# Shaping a nanobody against a Microviridae nonstructural protein

The target was a nonstructural protein from Microviridae sp., or possibly one domain of it.

Target sequence: MKTELYTIYDSVAQVHNKPFHQTNRNVAIRTTADLTNDPTTEVSKNPEHYSLFYLGTYDDTNASLELAEPMEHVLNCTELVQQ

The binder was a nanobody of 126 residues.

Starting sequence: QVQLVESGGGSVQAGGSLRLSCAASGNISSLNLMGWFRQAPGKEREGVAALNLKSGRTYYADSVKGRFTVSLDNAKNTVYLQMNSLKPEDTALYYCAAMRDKDWYLWKDPEEYDYWGQGTQVTVSA

Folding the sequences together gives this model.
């Protein structure tokens, strides 16, 4: 089974958070939207600092990792803020 | 079926304002989101703003936040895009689109929209 790898970039710390697996892009965006609108998270408190990136795919049948070059910027977390 | 008709496009100098309208007709009760997209020559279609027809919540691309406002007139089934402080970079063909799904977080993704208008041209001169 192939899964997709994503990170959230913190522009103040200048680091990507630990990669996380998602079934597909829509689920990654939903997870990021949930973080952005959850008042207990750092993302919700400072959404202008965070953005979602796609890293590539992981195939668990042979442990193959295919990285996007370059990694793909998906969206800024400010664009998922509900007003 | 749903039909979307845009109007209000035109030419304006930088710093000016325009208001776009998108009138929806047909099976409107099936819609959950209405949004605005734009496409400049040689570029990909990009999401500009959207409004959740059920919750009234709004979403904006960072490039237009603070300058553009999306709103709804329920009585007329019409969504507006108020565009202030226009820049030459805002020059594009603007499309209205509508989505049946409740997945508001996908508002920027044109592939998630079921119905599209024909577009209205906005030209901003320096």
């Amino acid at each position: 089974m192939k899964t997709e790898l994503y990170t959230i970039y913190d522009s103040v710390a200048q680091v990507h958070n630990k990669p996380f697996h998602q079934t597909n892009r829509n689920v990654a965006i939903r997870t990021t939207a949930d973080l952005t609108n959850d008042p207990t998270t750092e993302v919700s408190k400072n959404p202008e600092h965070y953005s979602l990136f796609y890293l590539g795919t992981y195939d668990d049948t042979n442990a193959s990792l295919e990285l996007a070059e370059p990694m793909e910027h998906v969206l800024n977390c400010t664009e998922l803020v509900q007003q | 079926q749903v039909q979307l008709v845009e109007s209000g496009g035109g030419s304006v100098q930088a710093g000016g304002s325009l208001r776009l309208s998108c009138a929806a007709s047909g099976n409107i009760s099936s819609l959950n989101l209405m949004g605005w997209f734009r496409q400049a020559p040689g570029k990909e279609r990009e999401g500009v703003a959207a409004l959740n027809l059920k919750s009234g919540r709004t979403y904006y691309a960072d490039s237009v936040k603070g300058r553009f406002t999306v709103s709804l007139d329920n009585a007329k089934n019409t969504v507006y895009l108020q565009m202030n402080s226009l820049k030459p970079e805002d020059t594009a063909l603007y499309y209205c689109a509508a989505m049946r799904d409740k997945d508001w977080y996908l508002w920027k993704d044109p592939e998630e929209y079921d119905y599209w208008g024909q577009g209205t041209q906005v030209t901003v001169s320096a």

The site joined two parts of the target: a helix bearing R25, N26, I29, R30, A33 and N37, and a C-terminal stretch running from a strand (V74, N76) through a helical turn (T78, E79, L80) into a tail (V81, Q82, Q83). Numbering is sequential along each chain and follows no antibody convention. All structures and outcomes here reflect how a predictive model saw the interface, and none came from an experiment.

At the start, the binder's CDR3 loop lay against the helix and reached target E79, while CDR2 ran along the tail. In the binder's framework, Y60 rested on target Q83, D62 hydrogen-bonded to target N76, T78 and E79, and K65 bonded to the backbone of target T78.

## CDR3 against the helix

Round 1 combined T58I and Y105I. Binder T58 had shared a backbone hydrogen bond with target Q83, and Y105 had rested on target I29 and R30. Predicted affinity was far lower than for the starting design. The variant could not be placed reliably, so either the lost aromatic ring or the bulkier residue beside the tail may have been responsible.

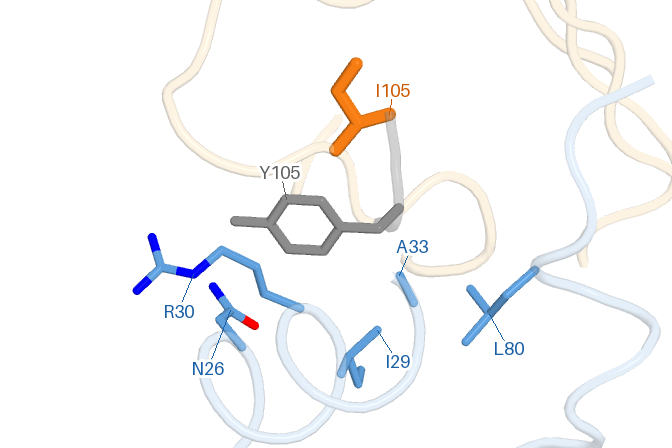
Y105I, laid onto the earlier pose near target I29, R30 and A33, with the old side chain gray, the new one orange and target residues blue. Dashes in these pictures mark polar contacts in a single prediction; the discussion ignores those that don't recur across predictions.

Round 2 made Y105F and L106I in the starting design, where the tyrosine touched target I29 and R30 and the leucine touched N26 and I29. Again predicted affinity fell steeply, and no dependable arrangement emerged. Removing a hydroxyl and moving a branch are small changes, which suggested that hydrophobicity alone did not satisfy this helix.

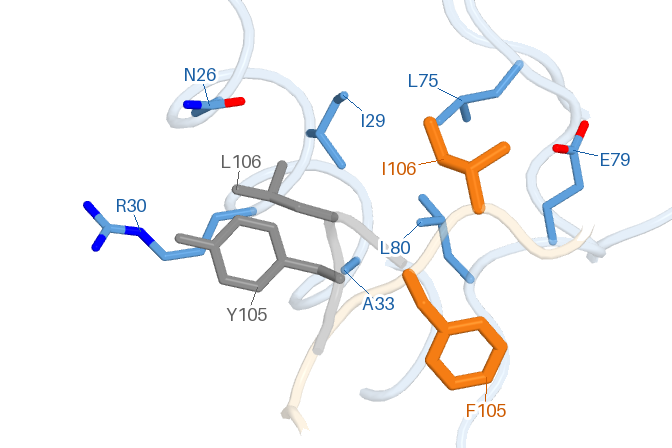
Y105F and L106I beside target N26, I29 and R30.

Round 3 introduced E112Q at a binder position that only grazed target N26. Predicted affinity was higher, and the variant became the running best. The glutamine also merely grazed N26, so the contacts did not explain the gain, although removing a negative charge from an acidic stretch of CDR3 may have helped.

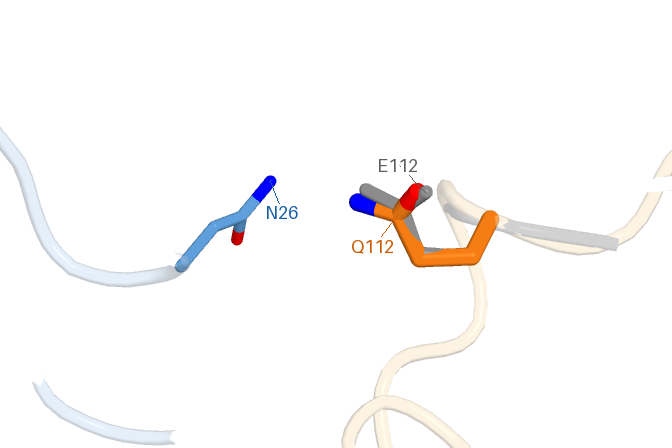
E112Q beside target N26.

## The tail and the edge of the helix

Round 4 paired R57N with D109E. Binder R57 had lain against target Q82, while D109 had scarcely reached target N26. Predicted affinity rose, and both substitutions were carried forward.

Binder E109 now packed against target R25 and I29 and formed a salt bridge with R25, probably because its extra methylene gave the carboxylate enough reach. N57 only brushed target Q82 and Q83, and binder T58, Y59 and Y60 lost interactions with the tail. The contacts pointed to a gain at the helix outweighing a loss at the tail, though neither substitution was tested alone.

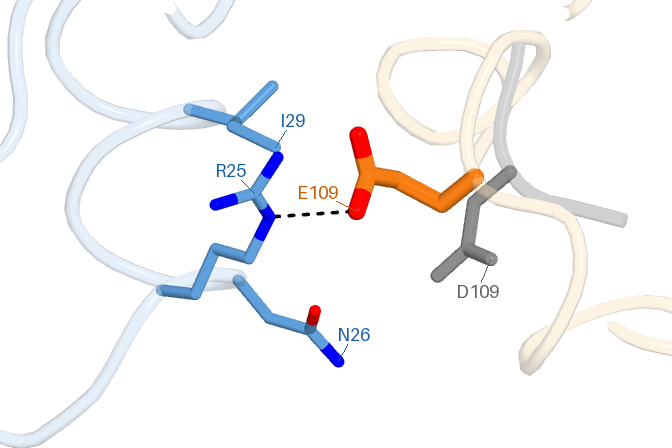
D109E with target R25, N26 and I29.

Round 5 applied N57R and Y59I. The asparagine had been in marginal contact with target Q82 and Q83, and the tyrosine with E79, V81 and Q82. The pair gave higher predicted affinity and joined the running best.

Binder R57 packed against target Q82 and hydrogen-bonded to its backbone, while I59 settled against target E79, L80 and V81. Binder T58 and Y60 regained their contacts with Q83, and Q112 acquired a hydrogen bond to target N26. A compact aliphatic group plausibly fitted the helical turn better than a ring, but its contribution could not be separated from the arginine's.

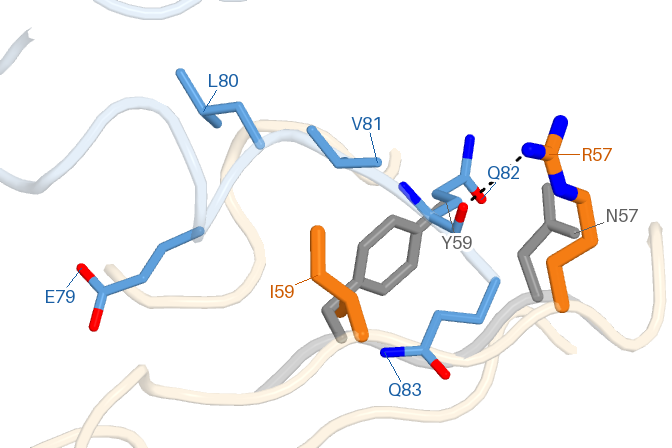
Y59I and N57R along target E79 to Q83.

## The hydrophobic patch and the CDR2 backbone

Round 6 brought W104I and Q112S. Binder W104 had spanned target A33, L80 and Q82, and Q112 had bonded to target N26. Predicted affinity dropped far below the running best. I104 retained only Q82, and S112 hardly reached N26. Binder Y105 also left target I29 and R30 and bonded to Q82, suggesting that the large indole had both bridged the site and held its neighbor on the helix.

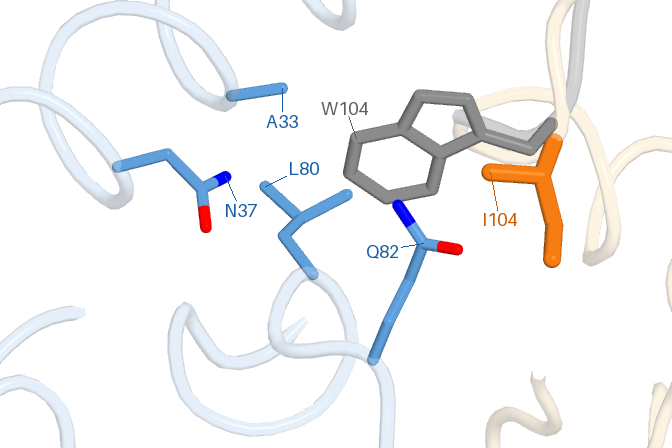
W104I among target A33, N37, L80 and Q82.

In round 7, R57E replaced the arginine bonded to target Q82, and L106F replaced the leucine lying on target N26 and I29. The result was much lower predicted affinity, without a trustworthy placement. Reversing a charge near the target's C-terminus could have been unfavorable, as could crowding the helix with a ring.

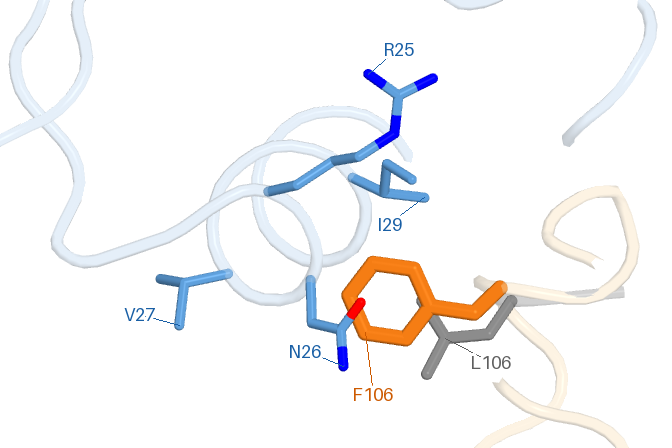
L106F, overlaid on the earlier pose, with target R25, N26, V27 and I29.

Round 8 tested T58R and I59Y. Binder T58 had paired with the backbone of target Q83, and I59 had contacted target E79, L80 and V81. Predicted affinity declined sharply. R58 only skimmed Q83, and Y59 lay on Q82 instead of the helical turn. Larger side chains apparently disturbed the fit of CDR2, though the share of each was unclear.

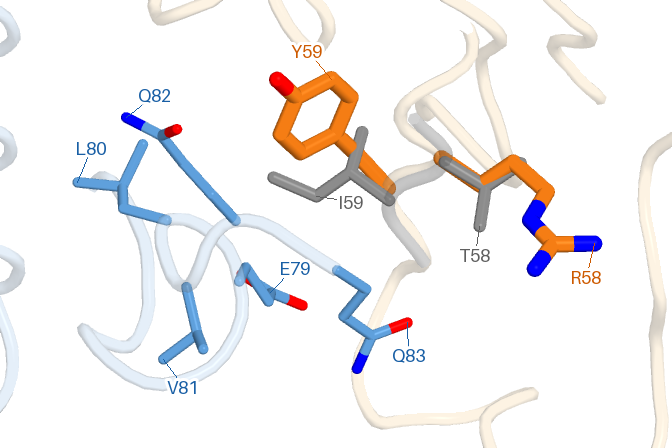
I59Y and T58R along target E79 to Q83.

Round 9 made T58S alone, altering the residue whose backbone bonded to target Q83. Predicted affinity was essentially unchanged, and the running best kept threonine. Serine preserved the bond, so the threonine methyl seemed dispensable when a small polar side chain remained.

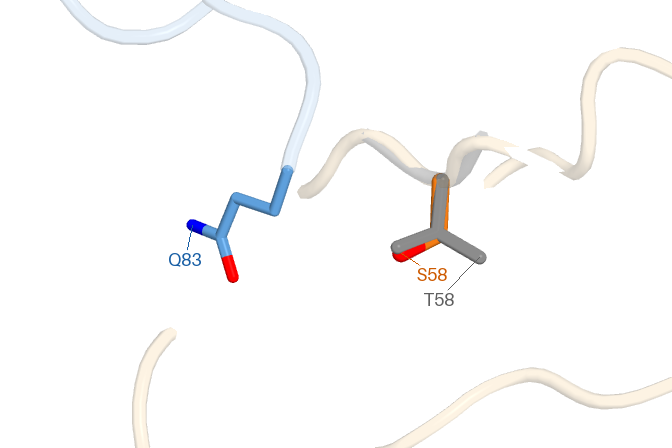
T58S beside target Q83.

Round 10 used W104D to replace the indole that touched target A33, L80 and Q82. This single substitution left predicted affinity far lower, and the complex had no well-defined geometry. A short, charged aspartate presumably could not cover the nonpolar surface between helix and tail, and would be costly to bury there.

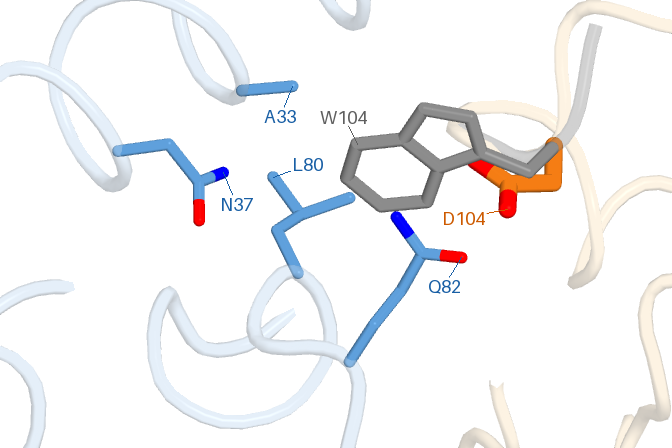
W104D, overlaid on the earlier pose, with target A33, N37, L80 and Q82.

Round 11 combined T58L, at the backbone link to target Q83, with I59K, at the contact with target E79, L80 and V81. A large fall in predicted affinity followed, and the binder's position was uncertain. Lysine may have suited the nonpolar contacts poorly despite the nearby E79, or leucine may have been too bulky at position 58.

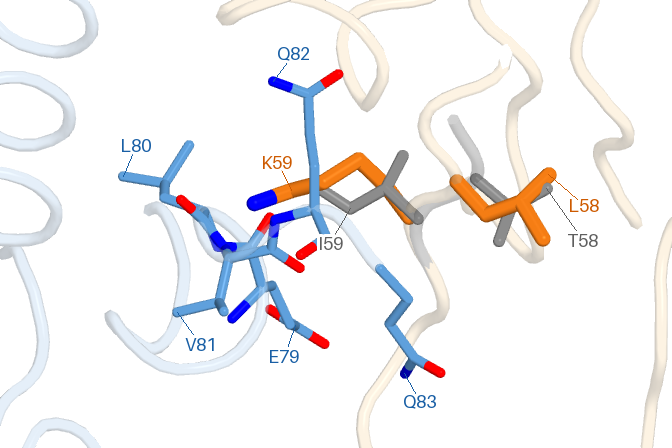
I59K and T58L, overlaid on the earlier pose, along target E79 to Q83.

## Around target N26, E79 and Q82

Round 12 introduced L106M and K108R. Binder L106 had rested on target N26 and I29, and K108 had formed a salt bridge with target E79. Predicted affinity was much lower. Both new side chains kept those contacts, although binder Q112 lost its hydrogen bond to N26. That loss offered only a partial explanation for so large a decline.

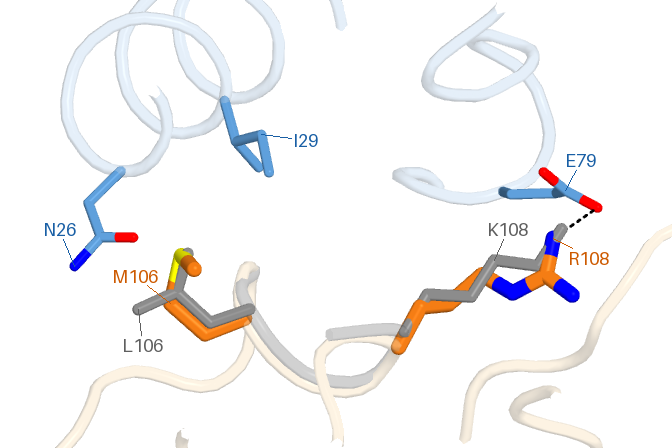
L106M and K108R with target N26, I29 and E79.

In round 13, R57K exchanged the arginine that lay on target Q82 and bonded to its backbone. Predicted affinity stayed about level, so arginine was retained. Lysine lacked the hydrogen bond but packed against Q82 and Q83, implying that a long, flexible, positive side chain mattered more than that particular bond.

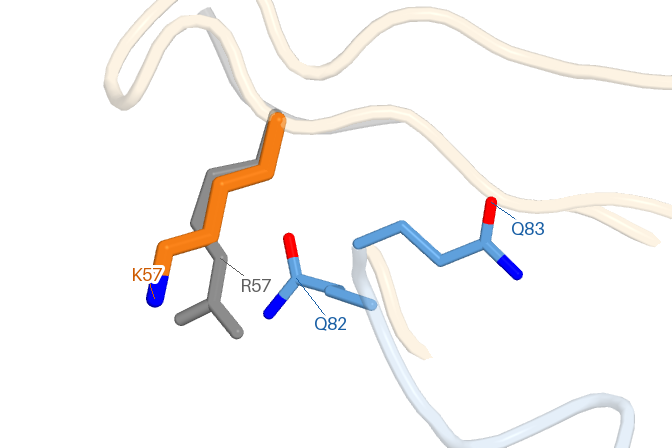
R57K beside target Q82 and Q83.

Round 14 joined R57H to W107N. Both original residues had hydrogen-bonded to the target backbone, the arginine at Q82 and the tryptophan at E79. The variant had far lower predicted affinity and no reliable binding orientation. Histidine and asparagine can donate hydrogen bonds, but they may have been too short to reach the same partners.

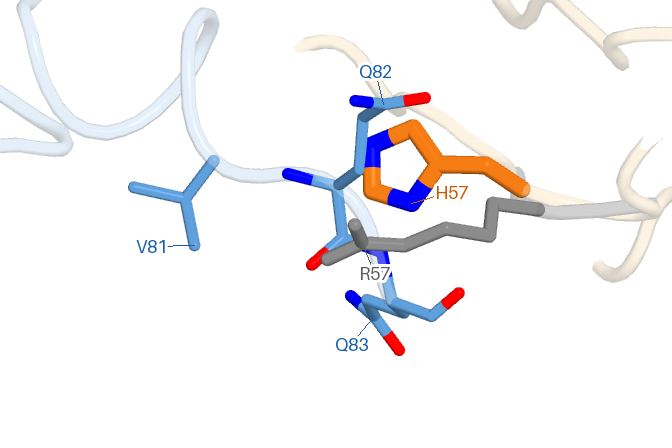
R57H, overlaid on the earlier pose, with target V81, Q82 and Q83.

Round 15 made K108L and Q112Y, changing the lysine paired with target E79 and the glutamine bonded to target N26. Predicted affinity fell a long way, and the new contacts could not be established. Leucine cannot form a salt bridge, which was a plausible cause, although tyrosine might also have crowded the helix.

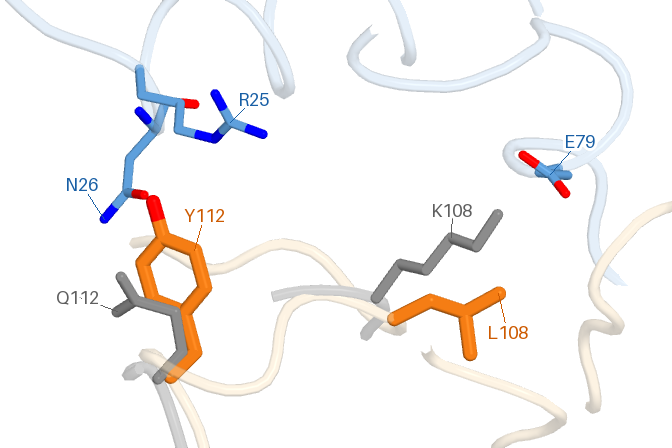
Q112Y and K108L, overlaid on the earlier pose, with target R25, N26 and E79.

Round 16 paired Y105Q with W107N. In the running best, Y105 covered target I29, R30 and A33, and W107 bonded to the backbone of target E79. Here too predicted affinity was far lower, with no convincing placement. Trading both aromatics for small amides probably removed packing surface and may have altered the shape of CDR3.

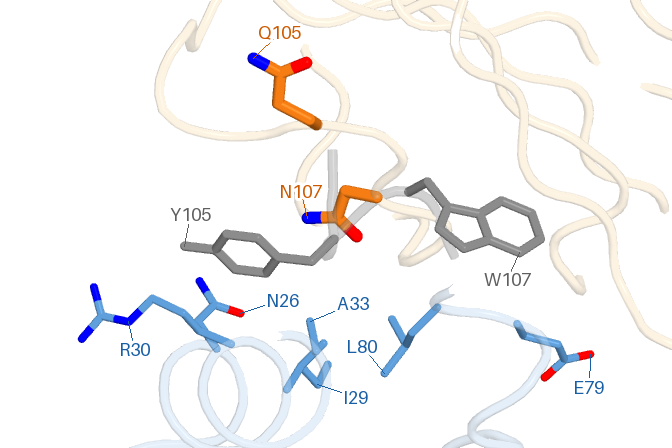
Y105Q and W107N, overlaid on the earlier pose, with target I29, R30, A33 and E79.

Round 17 tested I59P and E109D. Binder I59 had lain on target E79, L80 and V81, while E109 had touched target I29 and formed the salt bridge with R25. The pair lowered predicted affinity greatly. P59 made only glancing contacts and D109 had no steady partner, although binder K108 newly touched target L75. Aspartate again seemed too short to reach R25, and proline may have distorted CDR2.

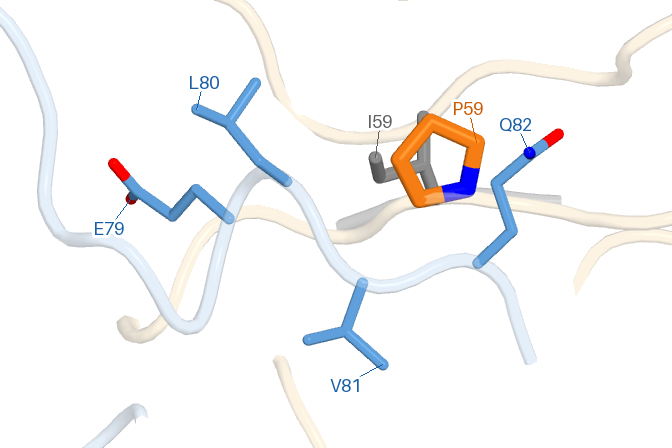
I59P beside target E79, L80, V81 and Q82.

Round 18 combined R57N, at the contact with target Q82, and L106F, at the contact with target N26 and I29. Predicted affinity came out far lower. N57 still packed against Q82 and hydrogen-bonded to it, and F106 kept the leucine's partners, but binder W104 lost target A33. The added ring may have shifted CDR3, though a cost from asparagine could not be excluded.

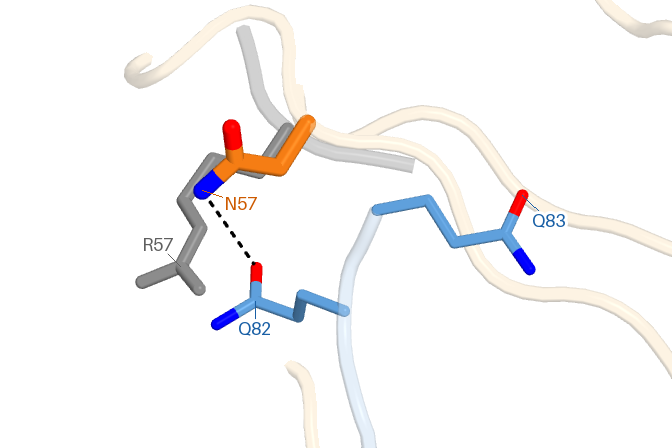
R57N beside target Q82 and Q83.

Round 19 made R57Y alone, replacing the arginine that lay along target Q82 and bonded to its backbone. Predicted affinity decreased steeply, and the binder could not be positioned with confidence. A rigid, neutral ring probably could not follow the tail as arginine or lysine had.

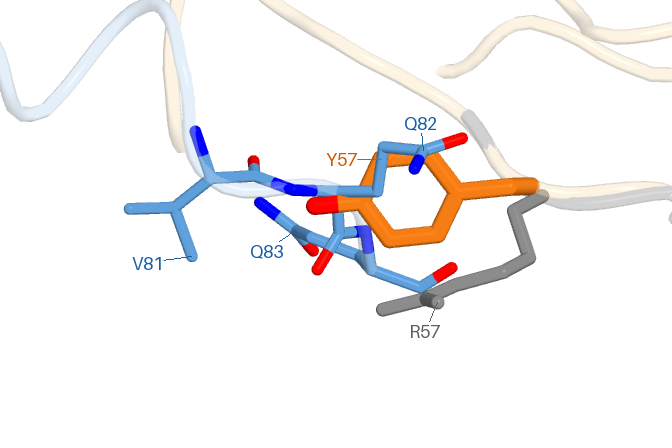
R57Y, overlaid on the earlier pose, with target V81, Q82 and Q83.

## The whole interface

The best design overall came from round 5. It differed from the start by Y59I, D109E and E112Q, had far higher predicted affinity, and formed a confidently modelled interface.

Final sequence: QVQLVESGGGSVQAGGSLRLSCAASGNISSLNLMGWFRQAPGKEREGVAALNLKSGRTIYADSVKGRFTVSLDNAKNTVYLQMNSLKPEDTALYYCAAMRDKDWYLWKEPEQYDYWGQGTQVTVSA

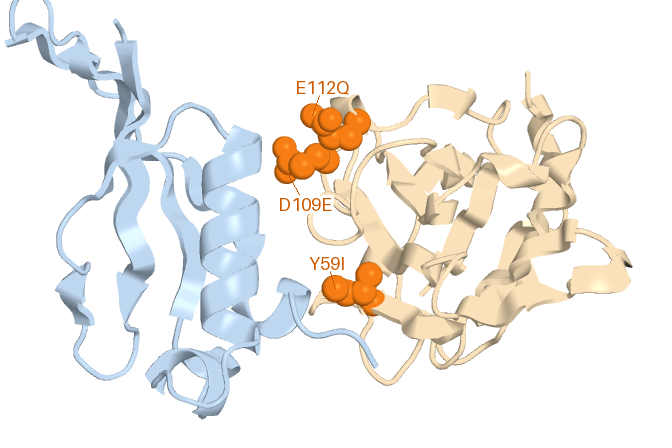
The final complex, with the target pale blue, the binder pale orange and the side chains that differ from the start as orange spheres.

The predictions favored a binder that held the helix and the C-terminal stretch together. In CDR3, they favored a large aromatic at 104 across target A33, L80 and Q82, tyrosine at 105 and leucine at 106 on the helix, and tryptophan at 107 bonded to the target backbone. Around these, they favored lysine at 108 for target E79, glutamate at 109 to reach target R25, and neutral glutamine at 112 beside target N26.

Along the C-terminal stretch, the favored binder residues were arginine or lysine at 57, threonine or serine at 58, and isoleucine at 59. Framework Y60, D62 and K65 added contacts but were never varied.

The clearest things to avoid were aspartate at 104 and tyrosine at 57, each of which sharply lowered predicted affinity on its own. The predictions also disfavored bulk at 58, tyrosine, lysine or proline at 59, a shorter acid at 109, and even conservative changes within 105 to 108, although that evidence came only from paired substitutions.